Student: How does a small helical binder grip a site made mostly of loops, where greasy side chains sit among charged ones and exposed backbone? The target is the SpoOM protein from Marinoscillum furvescens.

Target sequence: MGVINKLKNYVTGQGARVEMAFGNPEINGPEALQVTLTAEATDDVLYAEQVILQLRAIERSASSHVLYSDDLVLDKQVQLSPGQPSKWEQSVAIPPHIAGTFVGKHSSFHWEVRGRLEAAGIDPKSEWQKFFVNRIPTTEH

Starting minibinder: SKRERLLKALEKALEQFKDDEEARKEIEELIKRVKNGEPWQKVIKEAQGLSAELNNLAYQLYAEENQ

Tutor: It has to cover the nonpolar patches while giving buried polar groups a partner. Here the binder's first two helices meet the target around H106, and its fourth helix lies against target A99, F102 and R135. Every structure and outcome we discuss is computed, with no experimental check. Each step mutates the template, meaning the best design so far.

Student: Binder F17 rests against target S61, H106 and S107, while binder N56 touches A99 and hydrogen-bonds to the H97 backbone. Is F17V+N56D predicted to be deleterious to binding?

Tutor: Yes, severely, and no reliable bound pose emerges. Valine may leave a gap where the ring was, and aspartate cannot donate a hydrogen bond as asparagine does. Either could be responsible.

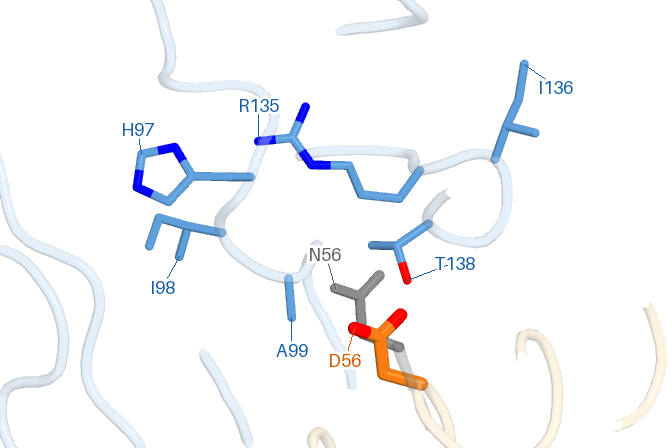
N56D near target H97, I98, A99 and R135, with the old side chain gray, the new one orange and target residues blue. Throughout, dashed lines are the polar contacts of just the one model drawn; the discussion ignores those that don't recur across predictions.

Student: Binder L50, in a loop, only grazes target H106 and S107. Does L50I do anything to predicted binding?

Tutor: Not really, it's neutral. Isoleucine settles against H106, but exchanging similar hydrocarbons probably changes little overall.

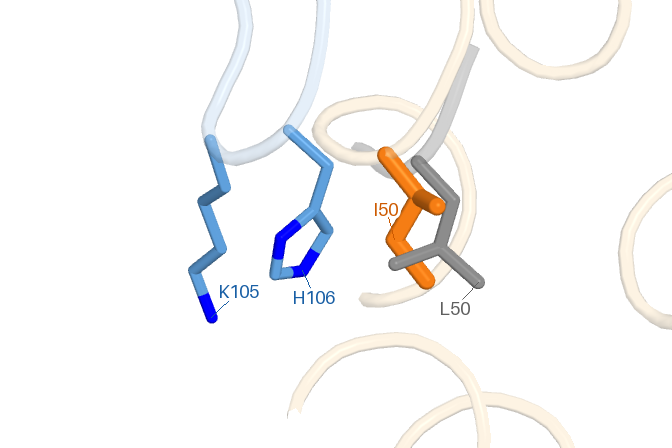
L50I beside target K105 and H106.

Student: What verdict would you give F17H+A23T+S51I? Binder F17 and A23 both touch target H106, and S51 brushes E59, F102 and S107.

Tutor: Unfavourable; predicted binding goes down, and the pose is uncertain. A more polar ring at 17 or branched side chains at 23 and 51 might fit poorly, but their effects can't be separated.

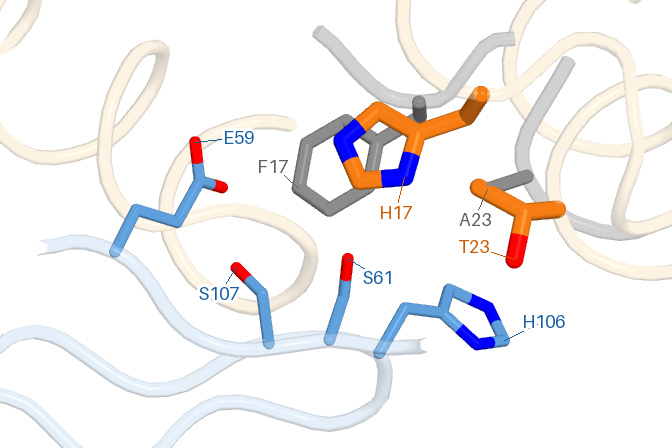
F17H and A23T with target E59, S61, H106 and S107.

Student: Binder E26 forms a salt bridge with target K105 and a hydrogen bond with H106, and binder Y59 leans on R135. Changing F17 as well, is F17L+E26I+Y59F deleterious?

Tutor: Yes, it is predicted to be, with no dependable pose. Isoleucine can make neither of glutamate's polar interactions, though the missing ring at 17 or hydroxyl at 59 could also matter.

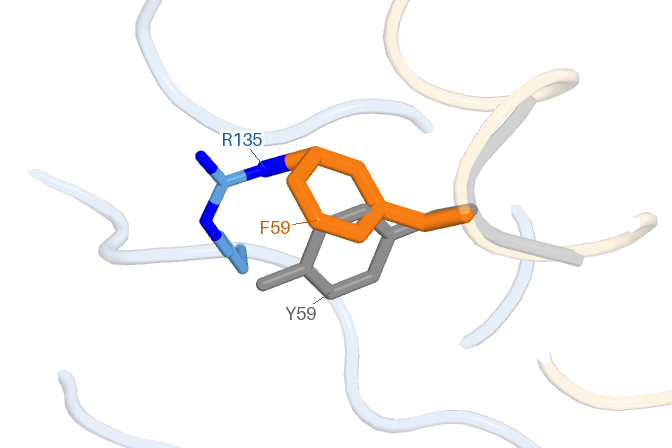
Y59F next to target R135.

Student: Binder Q16 hydrogen-bonds to target E59, G49 pairs backbone to backbone with K105, and Q60 skims H97. Does Q16D+G49I+Q60N do anything?

Tutor: Not really; modelled binding holds level. D16 gives up E59 and just reaches target H65, I49 keeps the backbone bond, N60 bonds to the H97 backbone, and L50 leans on H106. Gains and losses may cancel.

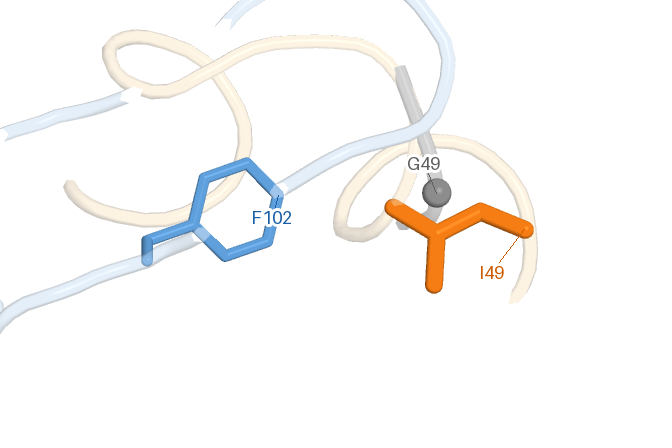
G49I near target F102.

Student: What is your verdict on F17N alone, replacing the ring that lies on target S61, H106 and S107?

Tutor: Unfavourable; computed binding drops and the pose becomes unreliable. Here the cost belongs to position 17. Its broad nonpolar ring seems important, which fits the losses in variants carrying valine, histidine or leucine there.

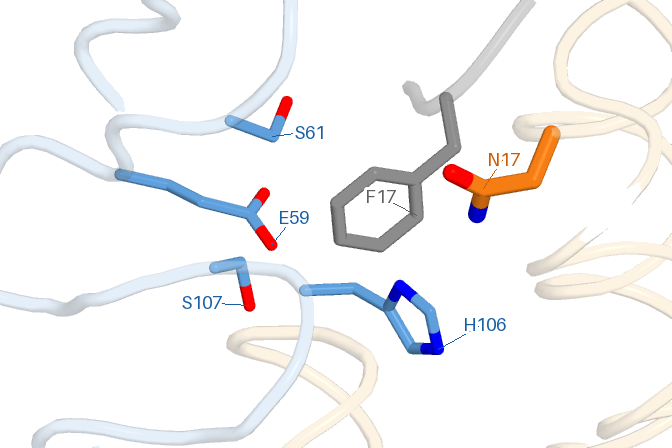
F17N with target E59, S61, H106 and S107.

Student: Q67, at the binder's tip, has no lasting target contact. Is Q67S deleterious?

Tutor: No, it is predicted to be neutral. Serine finds no steady partner either, so there is presumably little at stake.

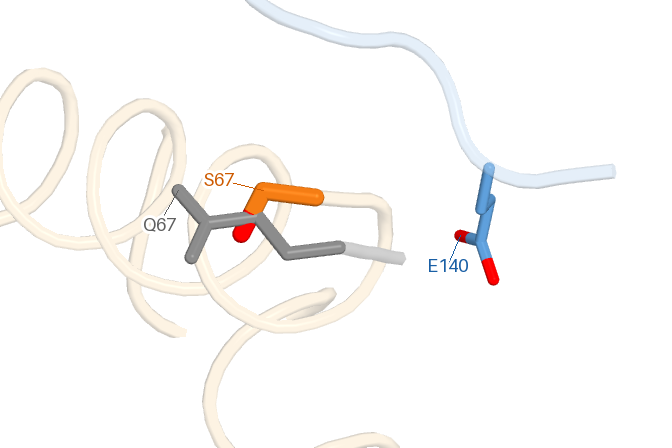
Q67S and target E140.

Student: Binder A52 nestles against target F102 and F109, with a backbone hydrogen bond to E59. E26 holds K105 and H106. Does E26Q+A52H do anything?

Tutor: Yes, it weakens predicted binding, leaving no trustworthy pose. Histidine may be too bulky for alanine's niche, and glutamine lacks the charge for a salt bridge. Neither is examined alone.

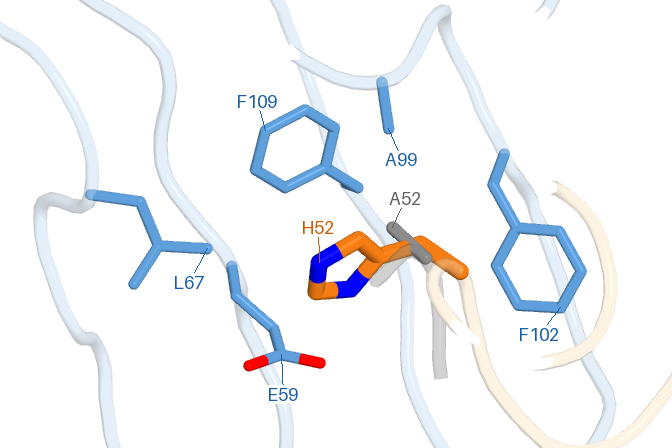
A52H among target E59, L67, A99, F102 and F109.

Student: Binder D19 has no steady partner, A23 touches target H106, and Y59 touches R135. How would you judge D19Q+A23G+Y59F?

Tutor: Unfavourably; modelled binding declines, without a clear pose. Glycine removes the methyl facing H106 and can loosen a helix. But Y59F has now appeared in two losing combinations, so it remains a suspect too.

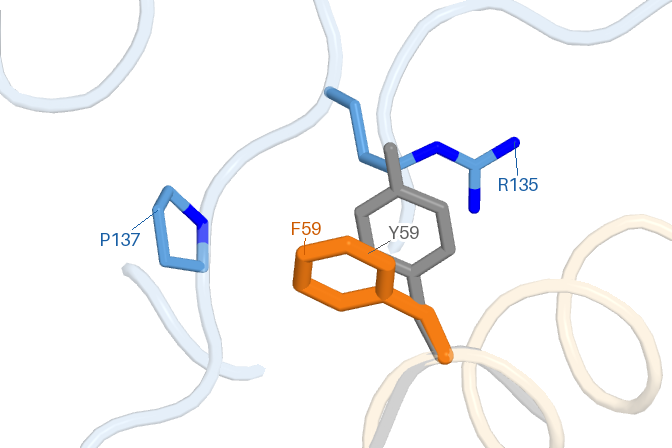
Y59F near target R135 and P137, with the variant laid onto the earlier design's pose.

Student: Binder E53 lies against target L67, S51 is close to target E59, and D19 is free. Is D19E+S51D+E53Q deleterious?

Tutor: Yes, in the prediction, and the placement is again uncertain. Aspartate at 51 might repel target E59, although that is only an inference from a triple mutation.

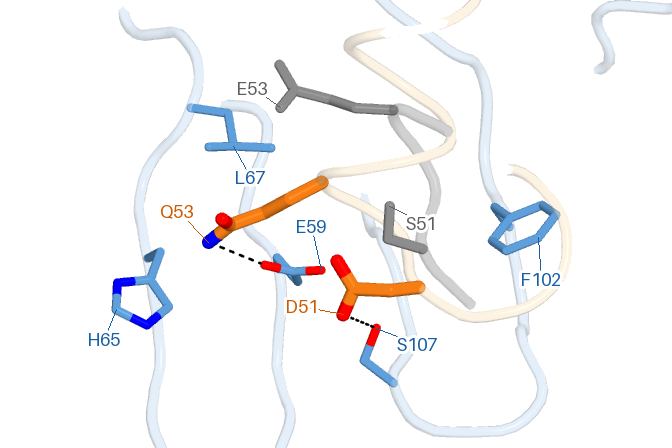
S51D and E53Q with target E59, H65, L67, F102 and S107.

Student: Binder N55 touches target F102 and hydrogen-bonds to R135. Does N55K do anything?

Tutor: Not really, it's neutral as modelled. Lysine loses that bond but lies along A99 and F102, while binder Y59 picks up P137. The added packing may offset the loss.

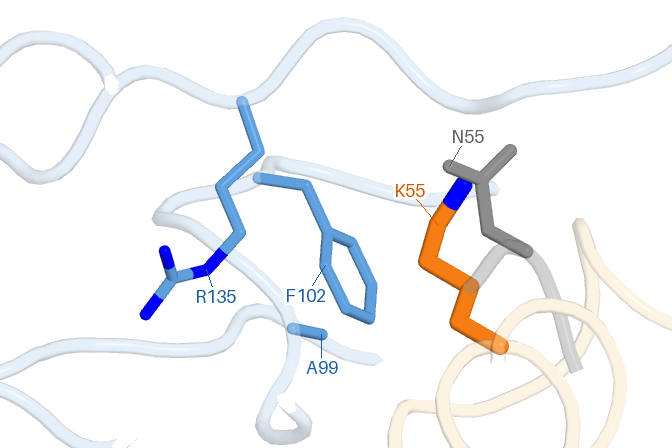
N55K with target A99, F102 and R135.

Student: What verdict would you give G49D+Q60R? Binder G49 has its backbone bond to target K105, and Q60 hardly reaches H97.

Tutor: Favourable; predicted binding goes up, and this becomes the template. D49 rests on F102 in place of the K105 bond, while R60 has no stable contact. The new packing may help, but the contacts don't fully explain the gain, and neither mutation is isolated.

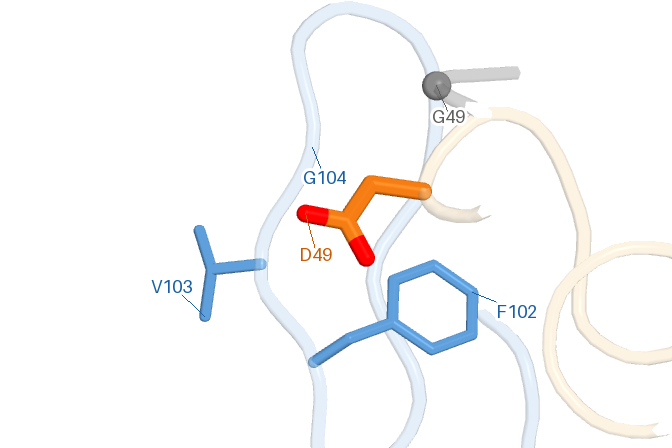
G49D beside target F102, V103 and G104.

Student: Binder Q48 grazes target I136, N56 meets A99 and the H97 backbone, and Y59 rests on R135. Is Q48L+N56M+Y59L deleterious?

Tutor: No; it is predicted to be advantageous, so all three enter the template. L48 reaches P137, M56 covers I98 and A99, and L59 touches R135 and P137. Elsewhere, binder D20 hydrogen-bonds to H106, E26 presses against it, and D49 adds G104. Nonpolar side chains plausibly suit these greasy surfaces, including the hydrocarbon stem of arginine, but the credit is shared.

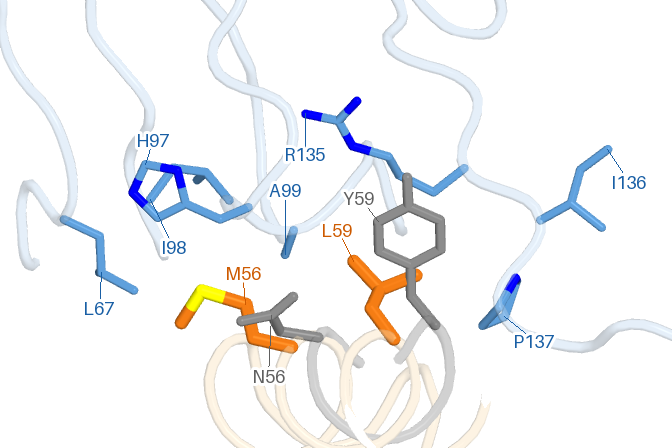
N56M and Y59L with target L67, H97, I98, A99, R135 and P137.

Student: Binder E22 touches target H106, and the L50 backbone now hydrogen-bonds to S107. Does E22W+L50N do anything?

Tutor: Yes, it greatly weakens predicted binding, and no convincing pose remains. Tryptophan may crowd H106. Asparagine still has a backbone to offer, but might unsettle a loop that tolerated nonpolar isoleucine.

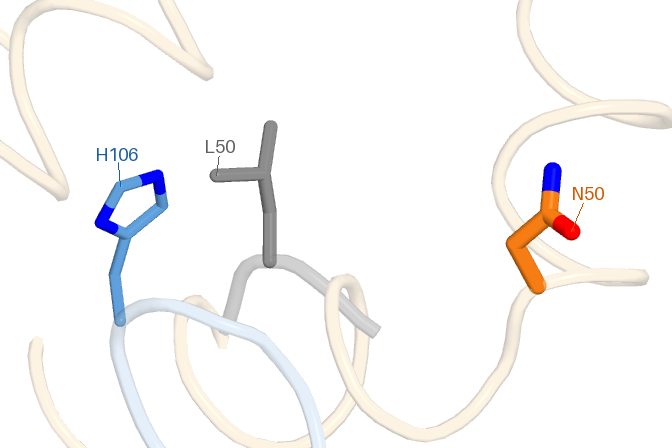
L50N near target H106, with the variant laid onto the earlier design's pose.

Student: Binder A23 sits against target H106, and L48 against P137. What is the verdict on A23S+L48V?

Tutor: Strongly unfavourable; computed binding falls sharply. S23 touches and hydrogen-bonds to H106, but binder D20, E22 and E26 lose contacts with it. V48 lets go of the target, while A52 and M56 pick up L67. One new hydrogen bond may come at the price of a better arrangement around the histidine, though valine could contribute.

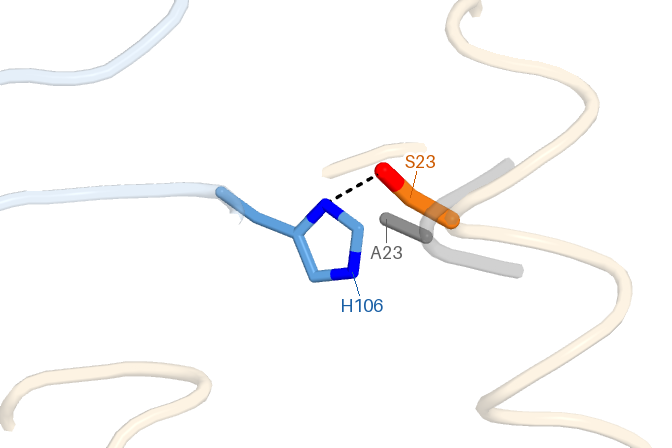
A23S beside target H106.

Student: In the fourth helix, binder A58 makes no regular target contact and Y62 lies on target P137. Is A58I+Y62F deleterious?

Tutor: Yes, heavily so in the prediction, with no credible pose. Isoleucine might disturb the binder's own packing, or the tyrosine hydroxyl might matter. The contacts don't settle it.

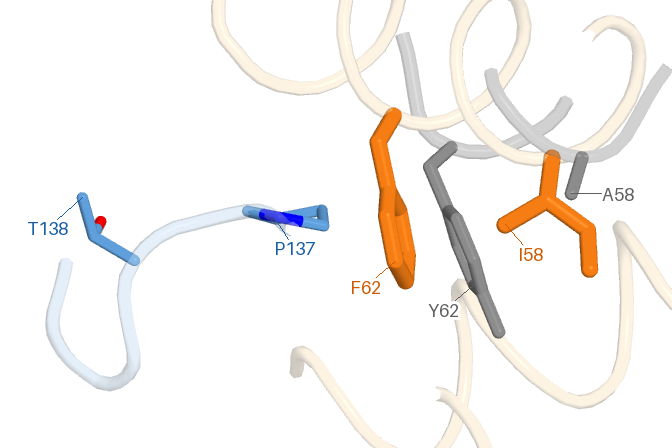
A58I and Y62F near target P137 and T138.

Student: Binder N66 just brushes target T139. Does N66E do anything?

Tutor: Yes, it weakens modelled binding. Glutamate makes no steady contact, and losing so faint a touch hardly explains the drop. An added negative charge near target E140 is one possible cause.

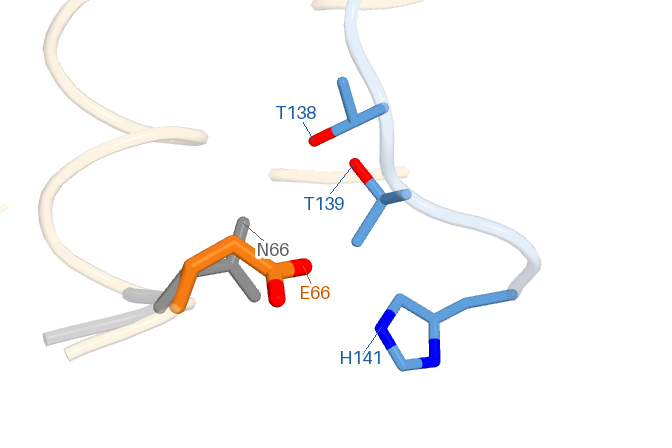
N66E with target T138, T139 and H141.

Student: In the current template, binder N55 lies against target A99 and F102. What verdict would you give N55Q?

Tutor: Favourable; predicted binding rises, and the mutation is kept. Q55 retains A99 and hydrogen-bonds to the G100 backbone, although its F102 contact goes and L48 leaves P137. One extra methylene probably brings the amide within reach of that backbone. Lysine, in an earlier template, was longer too, but made no such bond and brought no gain.

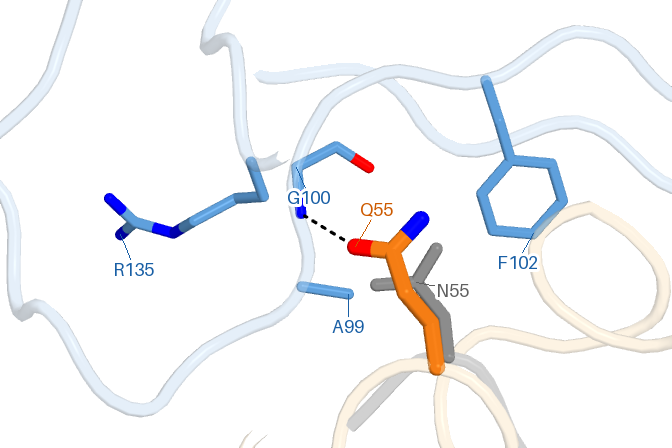
N55Q with target A99, G100, F102 and R135.

Student: Which design comes out best overall?

Tutor: That one, carrying Q48L+G49D+N55Q+N56M+Y59L+Q60R. It is predicted to bind far better than the start, with a confidently modelled interface.

Its sequence: SKRERLLKALEKALEQFKDDEEARKEIEELIKRVKNGEPWQKVIKEALDLSAELQMLALRLYAEENQ

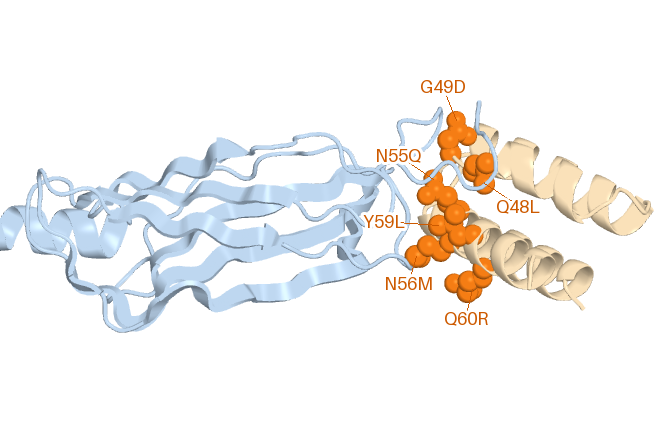
The whole final complex, with the target pale blue, the binder pale orange and side chains that differ from the start as orange spheres.

Student: So what does this target want from a binder?

Tutor: Around target H106, the predictions favor phenylalanine at binder position 17, a small alanine at 23 and a hydrogen-bonding glutamate at 26. Binder Q16 bonds to target E59, though it can be replaced in one combination without a net cost. D49 lies on F102 and G104, the L50 backbone bonds to S107, and compact A52 fits against F109 while its backbone holds E59.

Along the fourth helix, they favor glutamine at 55 to reach the G100 backbone, with nonpolar methionine at 56 over I98 and A99 and leucine at 59 against R135. Support for those two comes from a group of mutations.

The clearest things to avoid are asparagine at 17 and glutamate at 66, each predicted to hurt alone. Combinations suggest further caution about any other replacement of F17, A23 or E26, bulk at 22, 52 or 58, a polar side chain at 50, aspartate at 51 or 56, and phenylalanine at 59 or 62.